Substitutions in a minibinder against a putative acetyltransferase

The target is a putative acetyltransferase from Alphaproteobacteria.

Target sequence: MKMPLHIRPLARDDYRAVGRIFFYAIHEGTKGIYSDQQRRAWGSEAIELDRWKARLDHLNGFIAEINHEPVGFFTIDREGYLDLAFVLPSVARMGVGQALLKNVEQWAKDNGATQLTTDASLVAWPFFLKNGWHVTNEEHVERNGVTLTRYKMQKSVR

Starting binder sequence: NRSRYIRPNFSPAGRERAQELYDEVTARIADIQAQIEEAEAAGDEDLADELYLQLGMAQAVQGLLKSFLENKPVEARVFRSPRLRAVYDELEAA

Structure prediction before any mutation:
Amino acid sequence: MKMPLHIRPLARDDYRAVGRIFFYAIHEGTKGIYSDQQRRAWGSEAIELDRWKARLDHLNGFIAEINHEPVGFFTIDREGYLDLAFVLPSVARMGVGQALLKNVEQWAKDNGATQLTTDASLVAWPFFLKNGWHVTNEEHVERNGVTLTRYKMQKSVR
Amino acid sequence: NRSRYIRPNFSPAGRERAQELYDEVTARIADIQAQIEEAEAAGDEDLADELYLQLGMAQAVQGLLKSFLENKPVEARVFRSPRLRAVYDELEAA
């Protein structure tokens, strides 16, 4: 029997895994969609472990493991805002993102949210559309001197 | 650094046109959703992916028009999109 995918609550000791997943999902997973300058502006030039360590104390979410290796994580807050959603490109299209999404949606519902929201990247917004989220607005935001397109999206959970 | 909002004050003709465009894009969204169901049933993943992008773009237009019809302010950075700016320009010219 194989245990190919395991989803568990995100913990503060996951900061190394979270930092690695964030970095590689942006720098490897967005090639052909974002320029090198856009990737650096969004994902920084290096894995910023100290910032992730400090940040994780304030995040709620789930992390996905395959054979005990962290491969993806999603975060959501009590208001139903999904801030971070990243999966390593090496396991794309294996249902990891969908499993993480179901967990954060259920967690938010269990905590009283009736509407979920997010600001989706150019890479992520088709994933959310396929999972029943819809676009409410398209925005062009500046980050570190470059413009990034984002889609405000929402989903009702009642 | 400071958020800016635009609150359009379209003429009655502009508001009538906004309602017409809203109805058109709503019908377009339903049509795209039907095509997605057909593409997924046929296993045509490339077509389904393209249709989802069209769906999202149509929903963005629908959302903007809804804000106009409800007299809600809209963040100015929305109009950095040439596609969404063109919607505003058509309504203002009506």
């Amino acid at each position: 029997m194989k245990m190919p995918l395991h989803i568990r609550p995100l913990a503060r000791d996951d900061y190394r895994a979270v930092g690695r997943i964030f970095f590689y999902a942006i720098h490897e997973g967005t090639k052909g969609i974002y320029s090198d300058q856009q990737r650096r502006a969004w994902g920084s030039e290096a894995i910023e472990l100290d910032r992730w360590k400090a940040r994780l104390d304030h995040l709620n979410g789930f992390i996905a493991e395959i054979n005990h290796e962290p491969v993806g994580f999603f975060t959501i807050d009590r208001e139903g805002y999904l801030d971070l959603a990243f999966v390593l490109p090496s396991v794309a299209r294996m249902g990891v993102g969908q499993a993480l999404l179901k967990n954060v949606e259920q967690w938010a519902k269990d905590n009283g949210a009736t509407q979920l929201t997010t600001d989706a990247s150019l890479v992520a917004w088709p994933f959310f559309l396929k999972n029943g989220w819809h676009v409410t607005n398209e925005e062009h935001v500046e980050r570190n001197g470059v413009t990034l397109t984002r889609y405000k999206m929402q989903k009702s959970v009642r | 650094n400071r958020s800016r909002y635009i609150r359009p004050n379209f003429s009655p003709a502009g508001r009538e046109r906004a309602q017409e465009l809203y109805d058109e894009v709503t019908a377009r969204i339903a049509d795209i959703q039907a095509q997605i169901e057909e593409a997924e049933a046929a296993g045509d993943e490339d077509l389904a992916d393209e249709l989802y992008l069209q769906l999202g773009m149509a929903q963005a237009v629908q959302g903007l028009l809804k804000s106009f019809l409800e007299n809600k302010p809209v963040e100015a950075r929305v109009f950095r999109s040439p596609r969404l700016r063109a919607v505003y320009d058509e309504l203002e010219a009506a």

All structures and outcomes here are computed rather than measured, so every statement about binding is a prediction drawn from a modelled interface.

The first mutant carries R83K, in helix 4 of the binder, and the substitution is predicted to be tolerated. R83 forms a salt bridge with target E138, whereas the lysine keeps the positive charge but finds no lasting partner. Elsewhere, binder R80 gains a hydrogen bond to target T147, binder R77 leaves target V141, and two like-charge pairings across the interface disappear. These shifts may offset the missing bridge, or the bridge may contribute little. The starting design remains the best design so far.

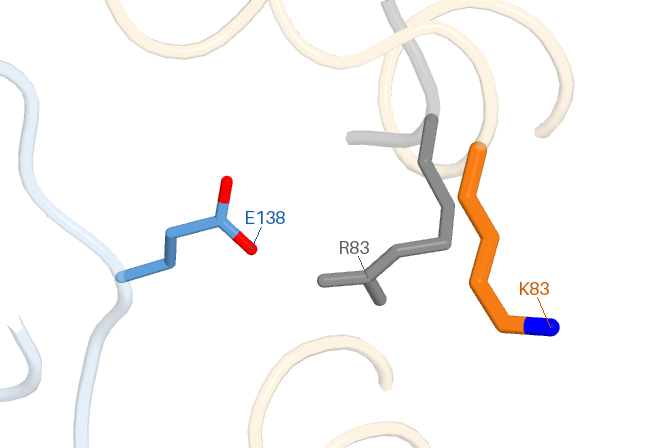
R83K is shown beside target E138, with the old side chain in gray, the new one in orange and the target in blue. Throughout, dashed lines are the polar contacts of just the one model drawn; a bond that most other predictions lack is treated as absent in the text.

Combining G56N in helix 2 with R77Y in helix 3 is predicted to be severely damaging. In the starting binder, G56 lies lightly against target W125, L129 and V135, while R77 forms a salt bridge with target E139 and rests on V141. The mutant cannot be placed reliably on the target, so its contacts are unknown. An asparagine may not fit where glycine lets the helix approach so closely, but the two effects cannot be separated. Neither substitution is kept.

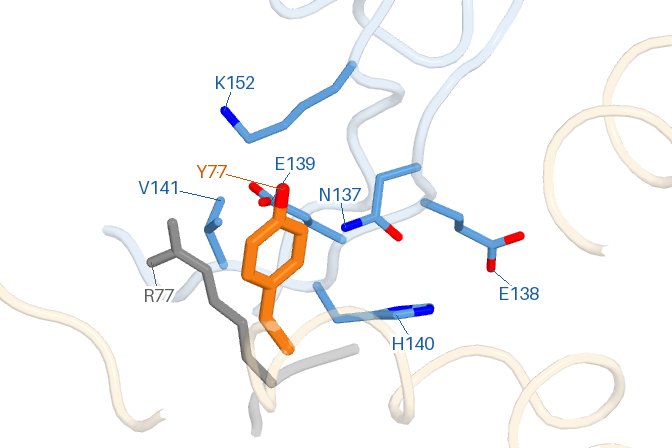
R77Y is shown with the mutant laid onto the earlier design's pose, near target E138, E139, H140 and V141.

V78Q, in helix 3, is predicted to be advantageous. The binder's valine only grazes target N137 and E138, while the glutamine settles against E138. A longer, polar side chain plausibly suits this polar stretch of target strand better than a short hydrophobic one. The gain comes even though binder R80 loses a hydrogen bond to the backbone of target H140. Binder R77 also moves away from target V141 and the like-charged R150. This mutant becomes the best design so far.

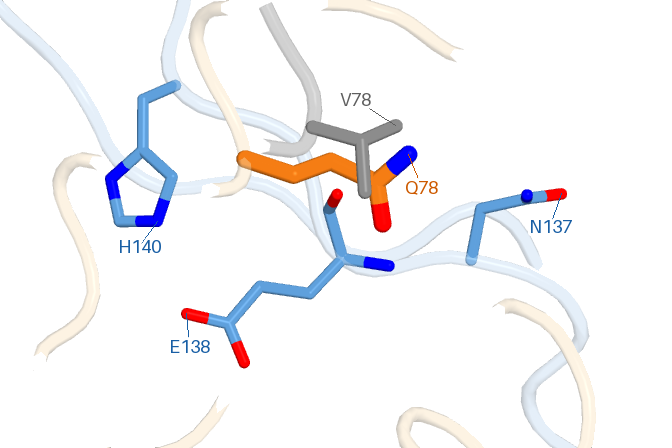
V78Q is shown with target N137, E138 and H140.

On that background, Y52L in helix 2 is predicted to be damaging. The binder's tyrosine lies against target L129 and K130, and so does the leucine, so the identity of the partners does not explain the result. One possibility is that a broad aromatic ring covers the target leucine and the hydrocarbon part of the lysine more fully than a smaller, branched side chain can. Y52 is retained.

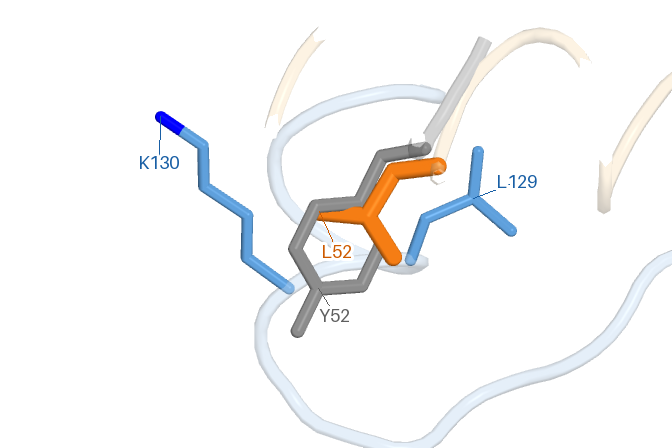
Y52L is shown with target L129 and K130.

The next mutant, R83W, is predicted to be strongly damaging. The salt bridge from binder R83 to target E138 gives way to a glancing contact between the tryptophan and the same glutamate. Loss of the bridge is an incomplete explanation, since lysine also loses it in the starting design and is tolerated. More probably, a bulky, uncharged ring is poorly suited to a site that accepts flexible, positive side chains. The arginine stays.

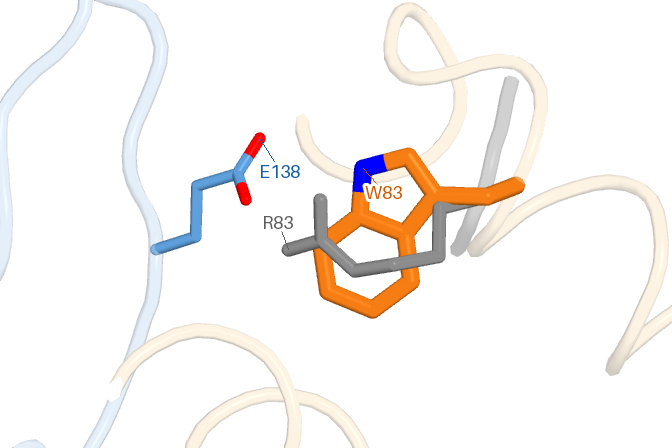
R83W is shown beside target E138.

In helix 2, L53Y is predicted to be damaging. Binder L53 fits against both W125 and P126 in a target helix, but the tyrosine keeps only the contact with W125. The compact leucine seems to match the surface formed by these two rings better than a long, flat side chain does, so a larger residue need not engage more of the target. The substitution is dropped.

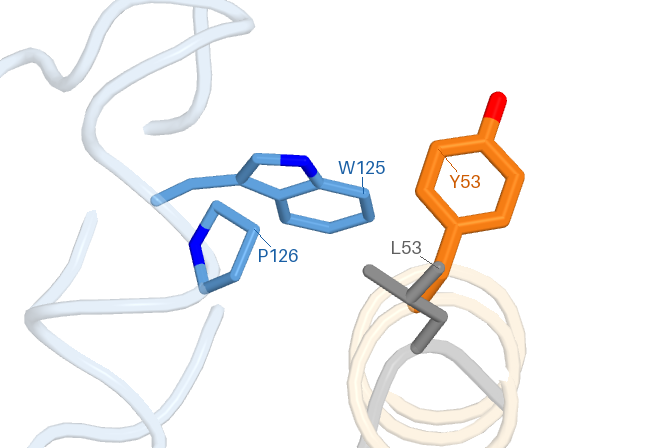
L53Y is shown with target W125 and P126.

A48T, earlier in the same helix, is predicted to be tolerated, with no appreciable change. Neither alanine nor threonine makes a persistent contact with the target from this position. Threonine is generally less favorable in a helix, but any such cost is not apparent here. The best design so far still carries V78Q alone.

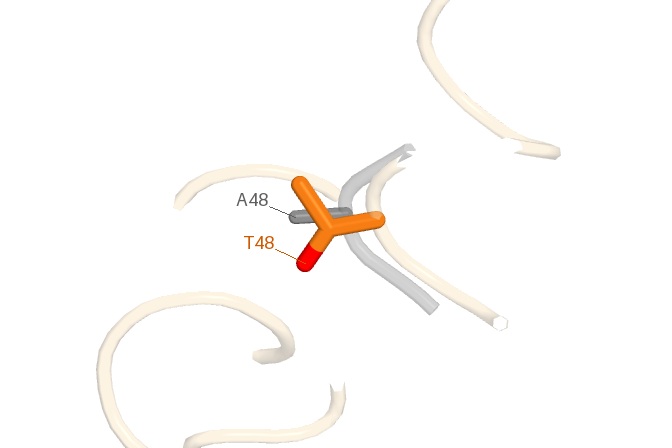
A48T is shown with no target residue close enough to be drawn.

Together, G56I and A60L in helix 2 are predicted to be severely damaging. Both original residues merely brush the target. The new I56 presses against target W125, V135 and Y151, and L60 against target V135, N137 and E138. Other contacts give way, however: binder L53 loses target P126, and binder R83 loses its salt bridge with E138. The added bulk probably props the helix away from its earlier seat, although neither substitution can be blamed individually. New local contacts can thus accompany a poorer overall fit, and the pair is discarded.

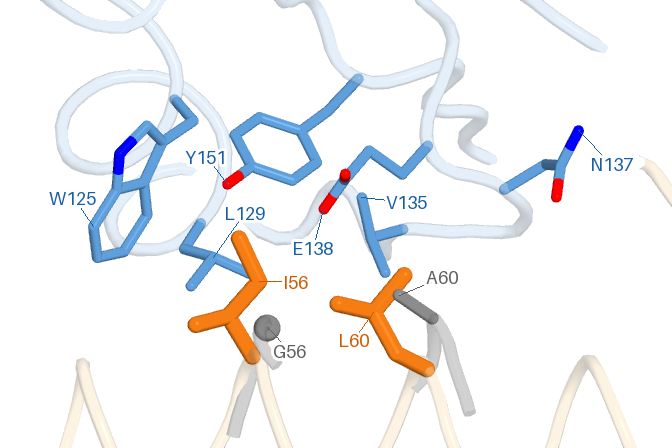
G56I and A60L are shown with target W125, L129, V135, N137, E138 and Y151.

The loop substitution E75N is predicted to be advantageous. Binder E75 holds a negative charge close to target E139, whereas the neutral asparagine rests against that glutamate. Binder R77 also gains close contact with E139, and binder S81 with target H140. Relief of charge repulsion is the likely cause, letting this part of the binder lie more snugly along the acidic strand. The best design so far now carries V78Q and E75N.

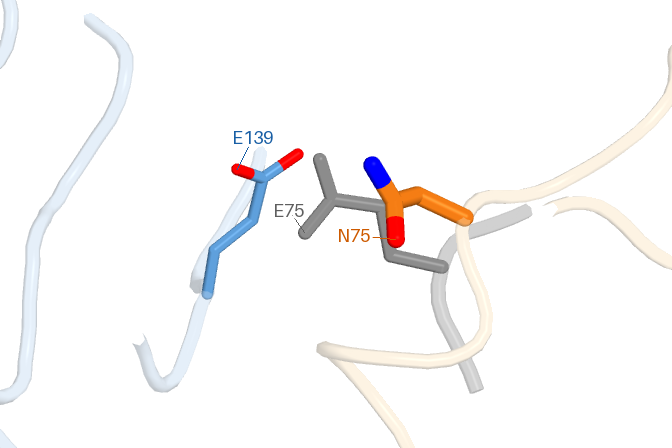
E75N is shown beside target E139.

R77D reverses a charge in helix 3 and is predicted to be tolerated. The binder's arginine lies against target E139 and V141 and forms a salt bridge with E139, while the aspartate just reaches target H140. Binder S81 loses its packing against H140, and binder R80 gains a hydrogen bond to target T147. That bond may compensate in part, but the contacts do not fully explain why so large a chemical change matters so little. With no gain, R77 stays.

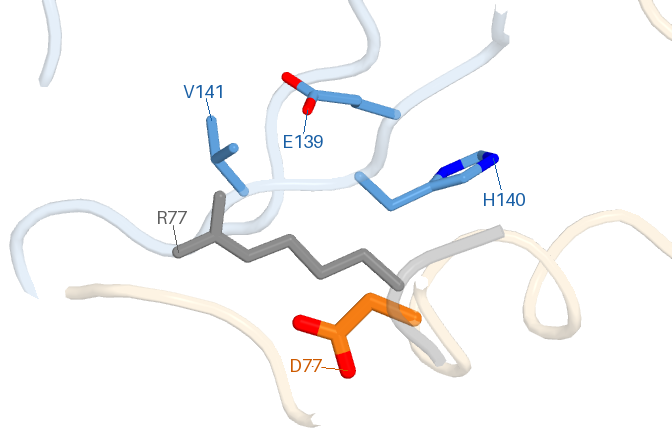
R77D is shown with target E139, H140 and V141.

A mutant with both D49P and L53K in helix 2 is predicted to be highly damaging. Binder D49 forms a salt bridge with target K130, and the proline has no stable contact to replace it. The lysine at position 53 keeps target W125 but loses P126, as tyrosine does. Farther away, binder R77 no longer packs against target E139. Proline may also disturb the helix, and lysine brings a charge to a hydrophobic patch, but the share of each is unknown. Neither is carried forward.

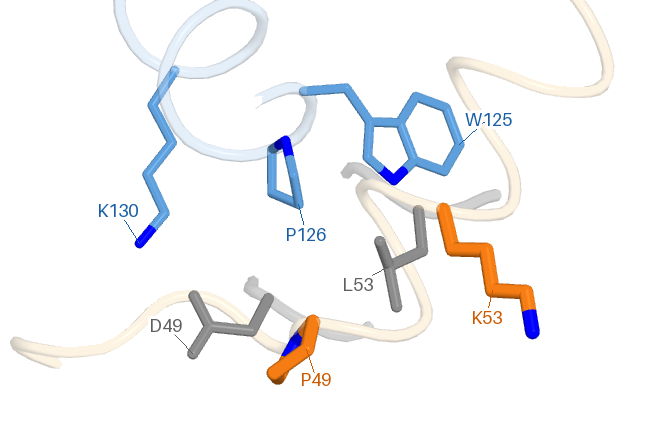
D49P and L53K are shown with target W125, P126 and K130.

The single substitution A60E is predicted to be severely damaging. Binder A60 sits just within reach of target V135 and E138, and with glutamate in its place the model yields no trustworthy arrangement of the complex. A likely reading is that the longer side chain crowds a tight space while bringing a negative charge up to E138. Crowding would also fit the earlier double mutant containing A60L. The alanine is retained.

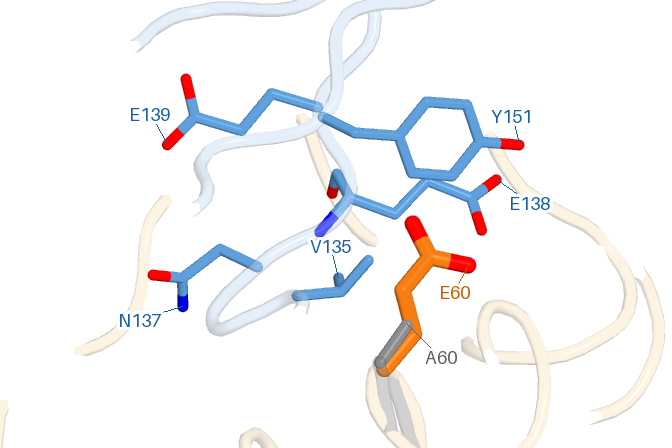
A60E is shown with the mutant laid onto the earlier design's pose, near target V135, N137, E138, E139 and Y151.

Pairing M57R in helix 2 with L84N in helix 4 is predicted to be advantageous. At binder position 57, methionine and arginine alike only skim target W125. At position 84, a leucine lying against target E138 becomes an asparagine that hydrogen bonds to its backbone. Binder A60 now settles against E138, binder S81 gains a hydrogen bond to it, and binder Q78 meets target N137. The visible changes cluster around E138, which suggests a better polar fit, but neither substitution is tested alone. Both enter the best design so far.

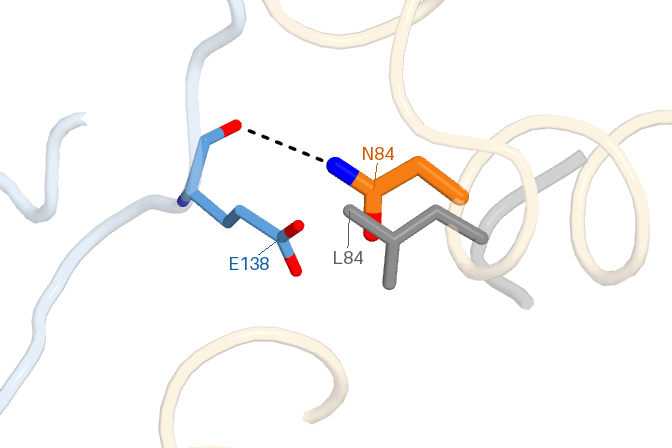
L84N is shown beside target E138.

At the binder's amino terminus, N1S is predicted to be tolerated. The residue belongs to a loop and has no sustained contact with the target as either asparagine or serine. An exchange of small polar residues away from the interface would be expected to change little, and it is not adopted.

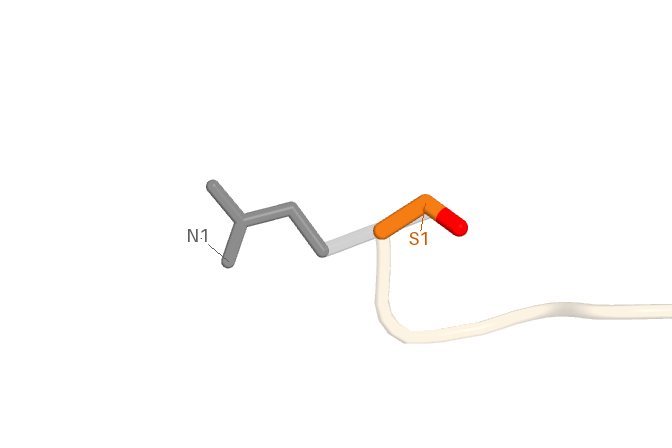
N1S is shown with no target residue near enough to appear.

A42S in helix 1 and V87I in helix 4 are together predicted to be tolerated. Neither binder position engages the target before or after the change. Binder A60 does lose its packing against target E138, and binder N84 its hydrogen bond to the E138 backbone. The unchanged outcome suggests that these two contacts are dispensable, and cautions against crediting the earlier gain to that hydrogen bond alone. The best design so far stays as it is.

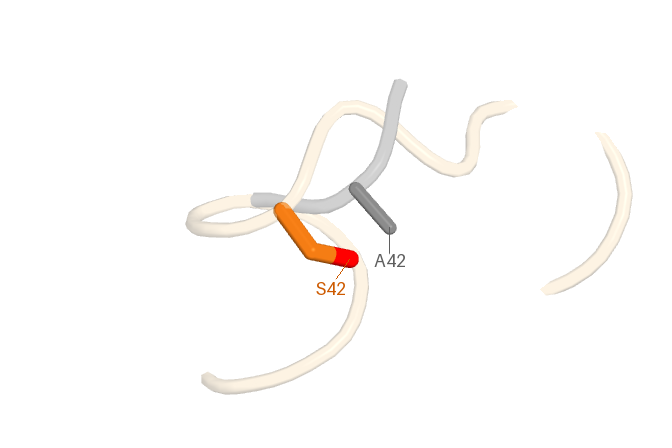
A42S is shown with no target residue in drawing range.

Y22F, in helix 1, is predicted to be tolerated. It removes a hydroxyl group and keeps the aromatic ring, and neither residue holds a contact with the target. The phenylalanine presumably preserves whatever the ring contributes to the binder's own fold. Y22 is retained.

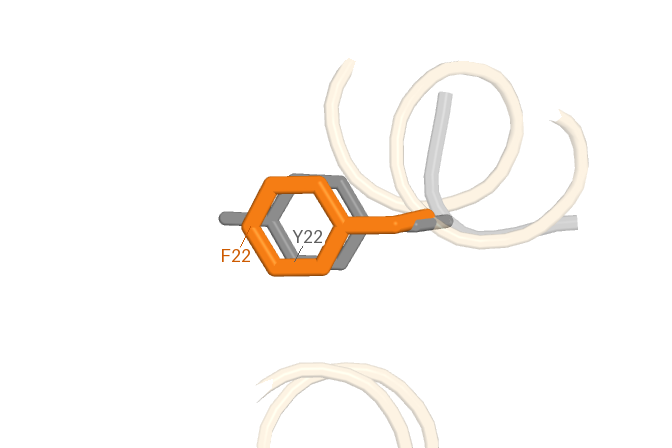
Y22F is shown with no target residue close enough to be drawn.

The best design overall carries M57R, E75N, V78Q and L84N. It is predicted to bind far better than the starting design, and its interface is modelled with confidence.

Final binder sequence: NRSRYIRPNFSPAGRERAQELYDEVTARIADIQAQIEEAEAAGDEDLADELYLQLGRAQAVQGLLKSFLENKPVNARQFRSPRNRAVYDELEAA

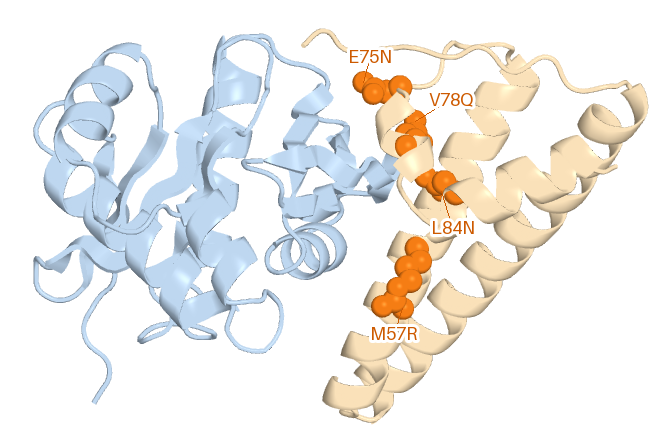
The whole final complex is shown with the target in pale blue, the binder in pale orange and the side chains that differ from the start as orange spheres.

The predictions favor a binder that meets two different surfaces on this target. Against the largely hydrophobic helical patch, binder helix 2 supplies an acidic D49 for target K130, an aromatic Y52 for target L129 and K130, and a compact, hydrophobic L53 for target W125 and P126. Binder Q59, which is never varied, lies against target H134 and V135 and hydrogen bonds to the V135 backbone. Small residues appear preferable at binder positions 56 and 60, although position 56 is changed only in double mutants.

Along the acidic strand from target N137 to V141, the predictions favor neutral amides at binder positions 75 and 78, and at 84 when accompanied by R57. Binder R80 and S81 hydrogen bond to target H140 and E138, respectively. Binder position 83 accepts arginine or lysine, and position 77, whose backbone bonds to that of target H140 in the final design, tolerates either arginine or aspartate. The changes to avoid in the binder are a negative charge at 60 or 75, added bulk at 56 and 60 together, leucine at 52, tyrosine at 53, tryptophan at 83, and the pairs G56N with R77Y and D49P with L53K.